The starting design was a minibinder of 66 residues, modelled with its helix lying across the target, an SMI1/KNR4 family protein from Bacillales, and its first strand meeting the edge of the site.

Target sequence: MYEKELKELIENNSVYKLKGASEITIREIEEKLNVSLPDSYKWILSEYGSVCFYGIDIDGIGLNNTLISVDKTIGWKEYSIPEGYVVVYEPGADWIYCLDTFKMYNGECPVVAWYPGNNYSDREADNLYEFIIDRLDLQKD

Starting binder sequence: GKTYDIEIEFKGKTYSLEAEYYEDEDGPHFRKISEEEFPDEVEDVIEPVFSFLAKQVRHEIERENQ

Predicted structure:
């Protein structure tokens, strides 16, 4: 779990944050998607709901307590999104960023780029914290 | 389009603005309709925030129409 690091990352680098959600709302997401979410993503949902950065967003719970990640994940089922994937960001490209929750290890799971057109996935990061770091290019000193 | 009151937090300060939601051929948008000017570095984040919120509002509209 990367709570202290995630808090610092989000507070220093995000441009907008929504409102955090209750444990009940987070359990509703897990129940509707029939998955267990990684600890880092649950923490982001509980503290911020969704987070906007320059160049990437992490979608979760939106305005009026809308379950954005649920709605987007269900919406992609007609394109055979793999079981256990949870949509966290749609960049407007040929791929969708998802959590691969069936690959859970020590409370975290990979982030993948899923290509609906041929149902192919690339691992983008070993966990959500590293994914955000990579996309913000913060590891380059 | 519908009008929203938006609060942006930037470096510990809150900036309030009024913006109008609309859609065109390029997708969902917000435009600022309040007249006050903000510091340049706050003005620079308005567009990313507008893009983010416009997608959220569009999502709600599409859900309501189901």

On the binder's strand, E7 made a backbone hydrogen bond to the target's Y16, and I8 leaned against the same tyrosine. Along the binder's helix, V45 touched target V15, P48 touched Y54, V49 covered V15 and Y16, and L53 also met Y16. Binder F52 lay among target Y16, L18, S50, C52 and D57. Farther along, binder Q56 rested on target L63, E60 hydrogen-bonded to N64, and H59 sat against T66, I68 and D71, with a hydrogen bond to the last of these.

All structures and outcomes here were computed, so each verdict reflects a predicted interface and no measured affinity. Each candidate was made by one or two swaps in the running best and then compared with it.

## Candidate 1: V45Y and F52V

With V45Y and F52V together in the binder's helix, predicted affinity was lower. Originally, V45 had touched the target's V15, while the F52 ring had reached Y16, L18, S50, C52 and D57. The candidate could not be placed reliably on the target, so its new contacts are unknown. Valine is much shorter than phenylalanine and may have left that broad patch uncovered, but the bulkier tyrosine at 45 could also have been responsible. The starting design remained the running best.

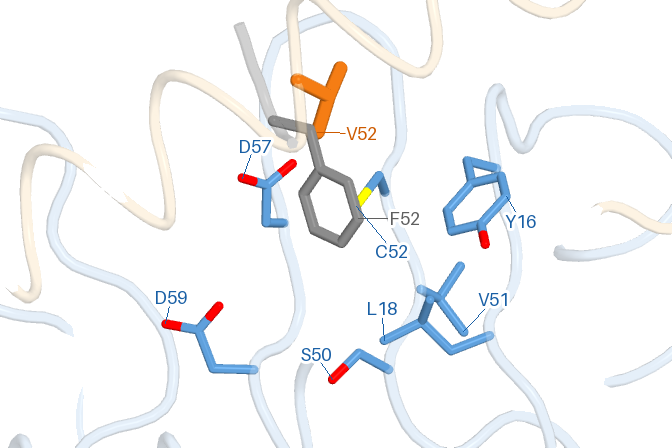
Binder swap F52V near target Y16, L18, S50, C52 and D57, with the old side chain in gray, the new one in orange and target residues in blue. Each close-up shows one of several predicted models, with close polar atoms joined by dashes; some don't hold up in repeat predictions, and the text doesn't count them.

## Candidate 2: V49S

The helix swap V49S was predicted to improve binding greatly. Valine had lain against both V15 and Y16 on a target strand, whereas serine touched only Y16. Around it, binder P48 picked up target V15 and R63 reached T66, while V45 drew away from V15 and F52 from S50.

These exchanges do not by themselves explain so large a gain. One possibility is that valine crowded this spot, and that a smaller side chain let the helix settle more comfortably. V49S was carried forward.

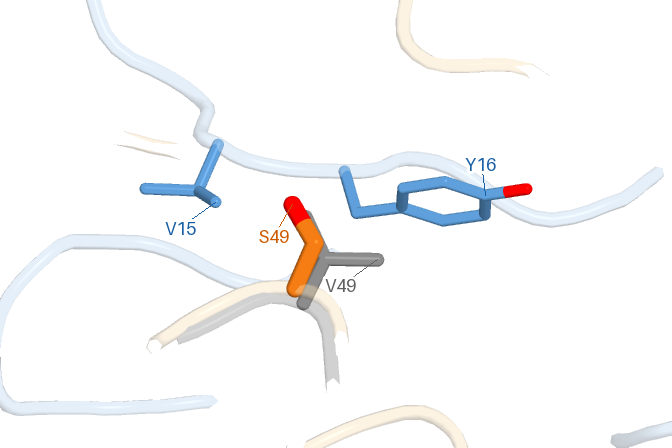
Binder swap V49S beside target V15 and Y16.

## Candidate 3: V45I and P48K

Pairing V45I with P48K gave a candidate that was inferior by the score. At the near end of the binder's helix, V45 had only grazed target V15 and Y54, and isoleucine made firmer contact with Y54. Lysine at 48 kept proline's partners, V15 and Y54, and added C52.

Extra contact therefore did not guarantee a better prediction. A charged amine is costly to shield from water, and these largely nonpolar neighbours may have offered it little in return, though the two swaps cannot be judged separately. Neither was kept.

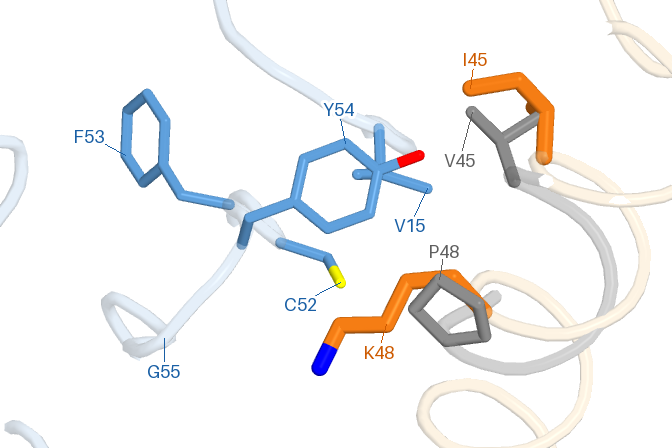
Binder swaps P48K and V45I with target V15, C52, F53 and Y54.

## Candidate 4: F52I

On its own, F52I was predicted to be very harmful. In the running best, this helix phenylalanine spanned the target's Y16, L18, C52 and D57, and with isoleucine there the model found no trustworthy arrangement of the two proteins. Both residues are hydrophobic, so that property alone was evidently not enough. The reach and flat face of the ring probably mattered, which would also fit the earlier candidate containing F52V. The binder kept F52.

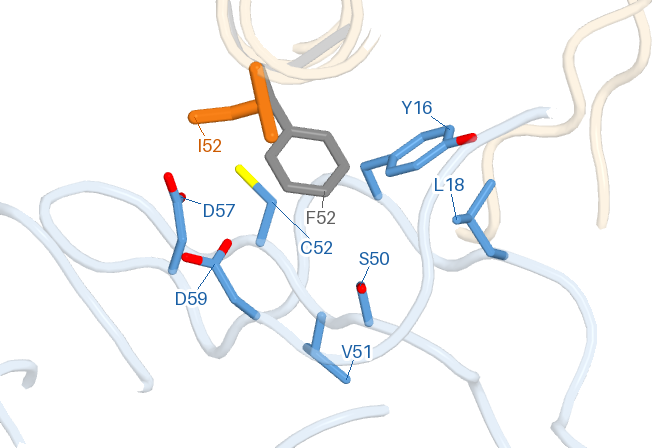
Binder swap F52I among target Y16, L18, S50, C52 and D57.

## Candidate 5: I8T and R63V

The combination of I8T in the binder's strand and R63V in its helix was predicted to impair binding. Threonine still met target Y16, although it has less nonpolar surface to offer than isoleucine. Valine retained arginine's contact with target T66 but could not replace its salt bridge to D71. Nearby, binder E60 came against target N64 while losing its contact with L63 and a hydrogen bond to T66.

Either the missing charge pair or the thinner cover on Y16 could account for the decline. Both swaps were dropped.

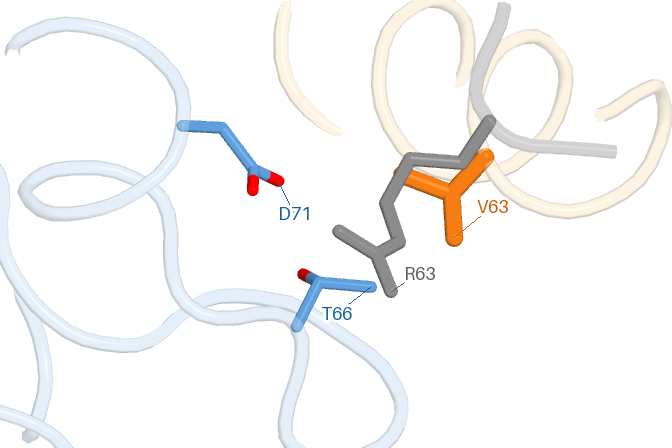
Binder swap R63V next to target T66 and D71.

## Candidate 6: E9L and V57P

Predicted affinity was far lower after E9L and V57P. Neither position had much direct involvement, with strand residue E9 just brushing target K17 and helix residue V57 just brushing L63. The candidate's position on the target was too uncertain to describe.

Proline lacks the backbone hydrogen needed for helical bonding, so it may have distorted the helix that carried most of the interface. Removing an acid near a target lysine might also have contributed. The running best was unchanged.

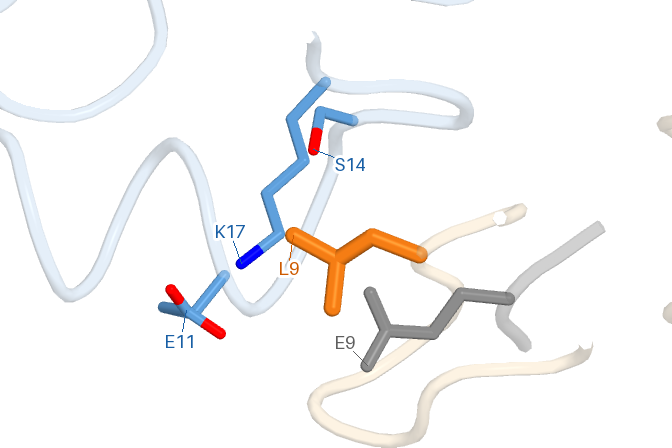
Binder swap E9L with target E11, S14 and K17.

## Candidate 7: P48I and Q56I

Two helix swaps, P48I and Q56I, were together predicted to be helpful. Isoleucine at 48 touched target V15 and Y54, as proline had. At 56, isoleucine kept glutamine's contacts with target L18 and L63 and extended to I68. Elsewhere, binder I6 met target Y16, and E60 formed hydrogen bonds to the backbone of L63 and N64. The E7 backbone bond to Y16 disappeared, as did the links from binder E60 and R63 to target T66.

A hydrocarbon side chain plausibly suited the target's leucines better than a polar amide, and removing proline may have regularized the helix. Neither swap can take the credit alone, and both entered the running best.

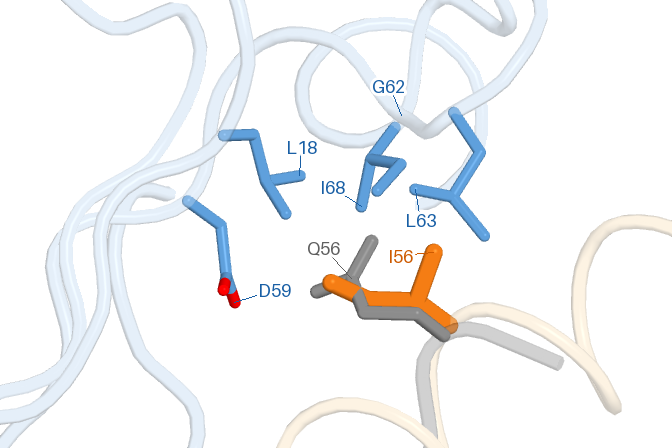
Binder swap Q56I near target L18, L63 and I68.

## Candidate 8: L53A and I56Q

Combining L53A with I56Q, a return to the original glutamine, was predicted to impair binding severely. Binder L53 had rested on target Y16, and I56 on L18, L63 and I68. No dependable model of the new complex emerged. Shortening one side chain and making the other polar probably weakened the hydrophobic face of the helix. Because glutamine had been workable in earlier designs, the loss of L53 is a reasonable suspect, but it was not tested alone. The candidate was set aside.

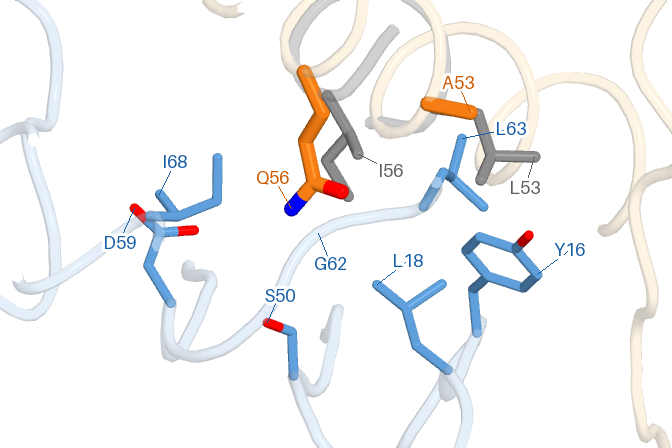
Binder swaps I56Q and L53A with target Y16, L18, L63 and I68.

## Candidate 9: E60L

E60L, toward the far end of the binder's helix, raised the predicted affinity. Glutamate had touched target L63 and T66 and had hydrogen-bonded to N64 and to the backbone of L63 and N64. Leucine gave up those bonds and simply nestled against L63 and N64. Binder H59 gained contact with target T66 and I68, and R63 regained T66. Meanwhile, binder I6 left Y16, I56 left I68, and a salt bridge between binder E9 and target K17 was lost.

Interface hydrogen bonds must repay the cost of stripping water from polar groups. Beside the target's L63, a nonpolar side chain may have been the better bargain. E60L joined the running best.

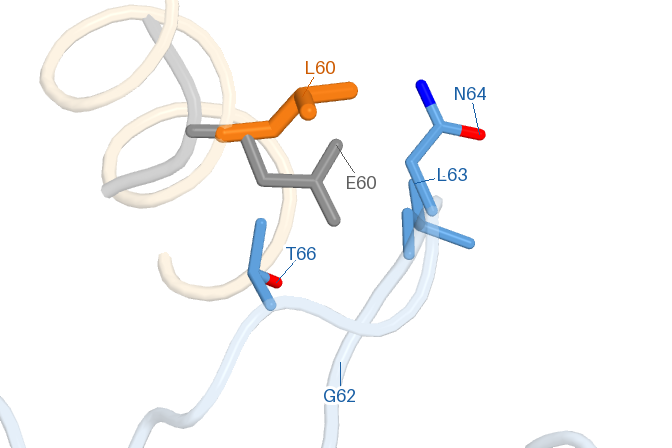
Binder swap E60L against target L63, N64 and T66.

## Candidate 10: I8R

Making the strand swap I8R left the design far inferior by the score. Like isoleucine, arginine lay against target Y16, and it added a hydrogen bond to the backbone of V15. A salt bridge also appeared between binder K55 and target D57. The contact changes thus give no obvious reason for the drop. Position 8 may need a compact hydrophobic residue, either for the binder's own core or to cover Y16, a reading consistent with the candidate containing I8T. Isoleucine stayed.

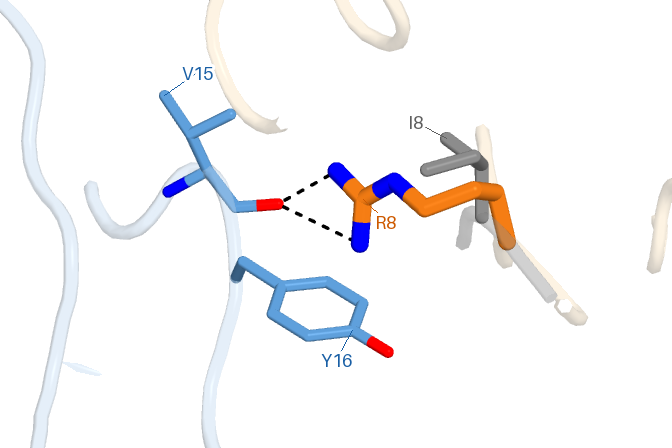
Binder swap I8R beside target V15 and Y16.

## Candidate 11: E7K

The charge reversal E7K was predicted to be harmless, with no real benefit either. Glutamate and lysine alike made only glancing contact with target Y16. This strand side chain probably faced mostly toward solvent, where its charge mattered little. The running best retained E7.

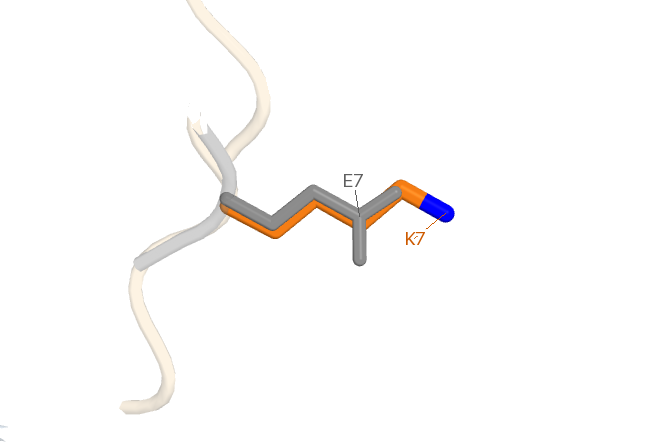
Binder swap E7K, with no target residue close enough to be drawn.

## Candidate 12: L53I

Predicted affinity was about the same with L53I. Leucine and isoleucine both lay against target Y16 from the binder's helix. They have similar size and hydrophobicity, and the difference in branching apparently mattered little here. This fits a position that needs some nonpolar bulk without demanding an exact shape. The swap was not adopted.

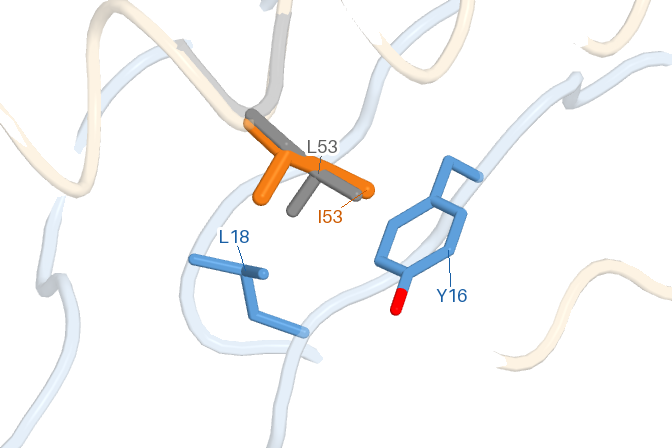
Binder swap L53I near target Y16 and L18.

## Candidate 13: S49M

S49M was predicted to do great harm. The small helix serine had fitted against target Y16, and with methionine the binder could no longer be docked with confidence. Taken with the gain from replacing valine, this suggests that there was little room between the helix and the target's strand, even for a flexible side chain. Serine was retained.

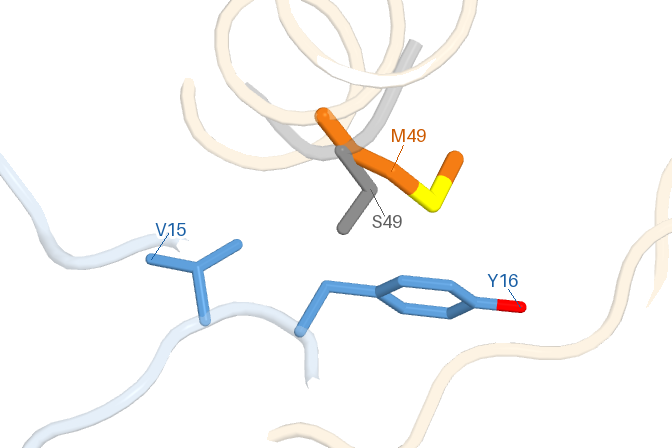
Binder swap S49M facing target V15 and Y16.

## Candidate 14: H59W

Introducing H59W into the binder's helix made the predicted affinity much lower. Histidine had touched target T66, I68 and D71 and formed a hydrogen bond with D71. Tryptophan kept I68 but otherwise lay against the target's D59 and K72. The larger ring seems to have been unable to occupy histidine's niche, giving up a well-matched polar interaction for a place between charged residues. The binder kept its histidine.

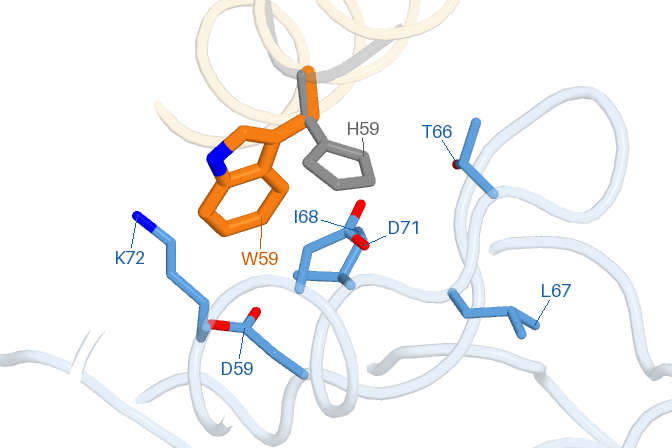
Binder swap H59W among target D59, T66, I68, D71 and K72.

## Candidate 15: S49F and L60I

The helix pair S49F and L60I was predicted to weaken binding sharply. Binder S49 had met target Y16, and L60 had met L63 and N64, but the new complex was too uncertain for its contacts to be read. Phenylalanine probably overfilled the space at 49, as methionine seemed to. Whether isoleucine alone would be tolerated at 60 remained unknown. Neither swap went forward.

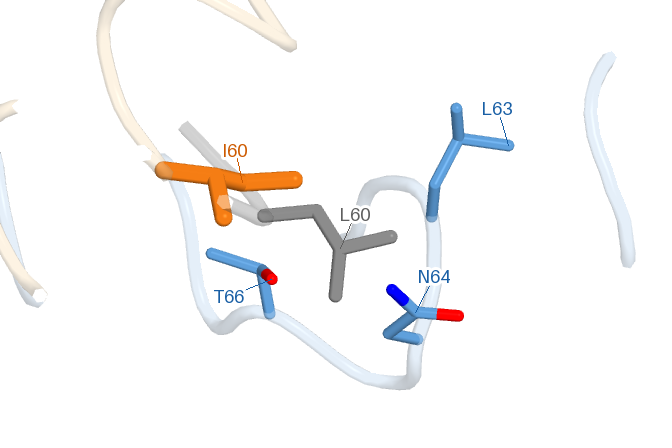
Binder swap L60I by target L63, N64 and T66.

## Candidate 16: F52P

With F52P, the design was greatly inferior by the score. The binder's phenylalanine had been in contact with target Y16, L18, S50, V51, C52 and D57, and the proline version yielded no credible placement. This swap removed the ring and probably also disturbed the middle of the helix. F52 remained in place.

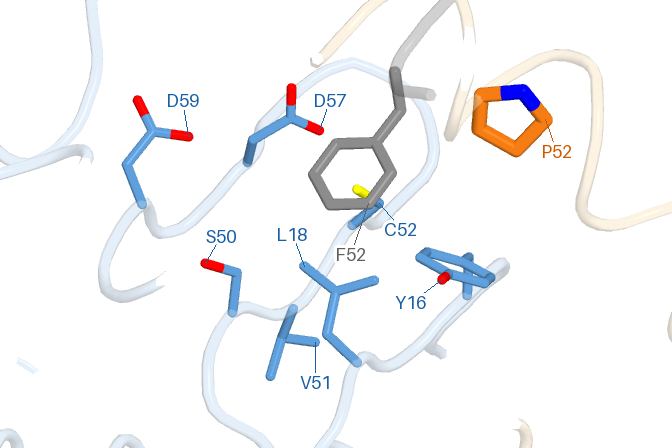
Binder swap F52P with target Y16, L18, S50, V51, C52 and D57.

## The overall best

The best design was candidate 9, which carried P48I, V49S, Q56I and E60L. Its predicted affinity was far higher than that of the start, and its interface was modelled with confidence.

Final binder sequence: GKTYDIEIEFKGKTYSLEAEYYEDEDGPHFRKISEEEFPDEVEDVIEISFSFLAKIVRHLIERENQ

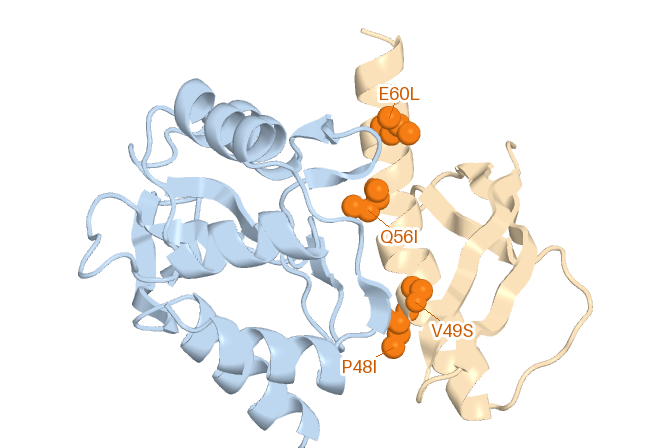
The whole final complex, with the target in pale blue, the binder in pale orange and the side chains that differ from the start as orange spheres.

## What this target wants

The predictions favor an unbroken helix with phenylalanine at binder position 52, spread over the target's Y16, L18, S50, V51, C52 and D57. Around target Y16, they favor a small serine at binder 49, isoleucine at 8, and leucine or isoleucine at 53. On either side, they favor aliphatic residues: binder I48 against target V15 and Y54, I56 against L18 and L63, and L60 against L63 and N64. The two isoleucines at 48 and 56 were supported only as a pair.

Near target D71, the favored chemistry is polar, with binder H59 supplying a hydrogen bond and R63 a salt bridge. The case for R63 is less certain, since it was never changed alone and also lay near the like charge of target K32. Charge at binder position 7 made little difference.

The predictions argue against bulk at binder 49, loss of the ring at 52, arginine at 8 and tryptophan at 59, and they suggest caution with proline inside the helix. Added contacts or hydrogen bonds were no guarantee of a gain, and side chains appeared to fare best when their size and polarity matched the target surface they faced.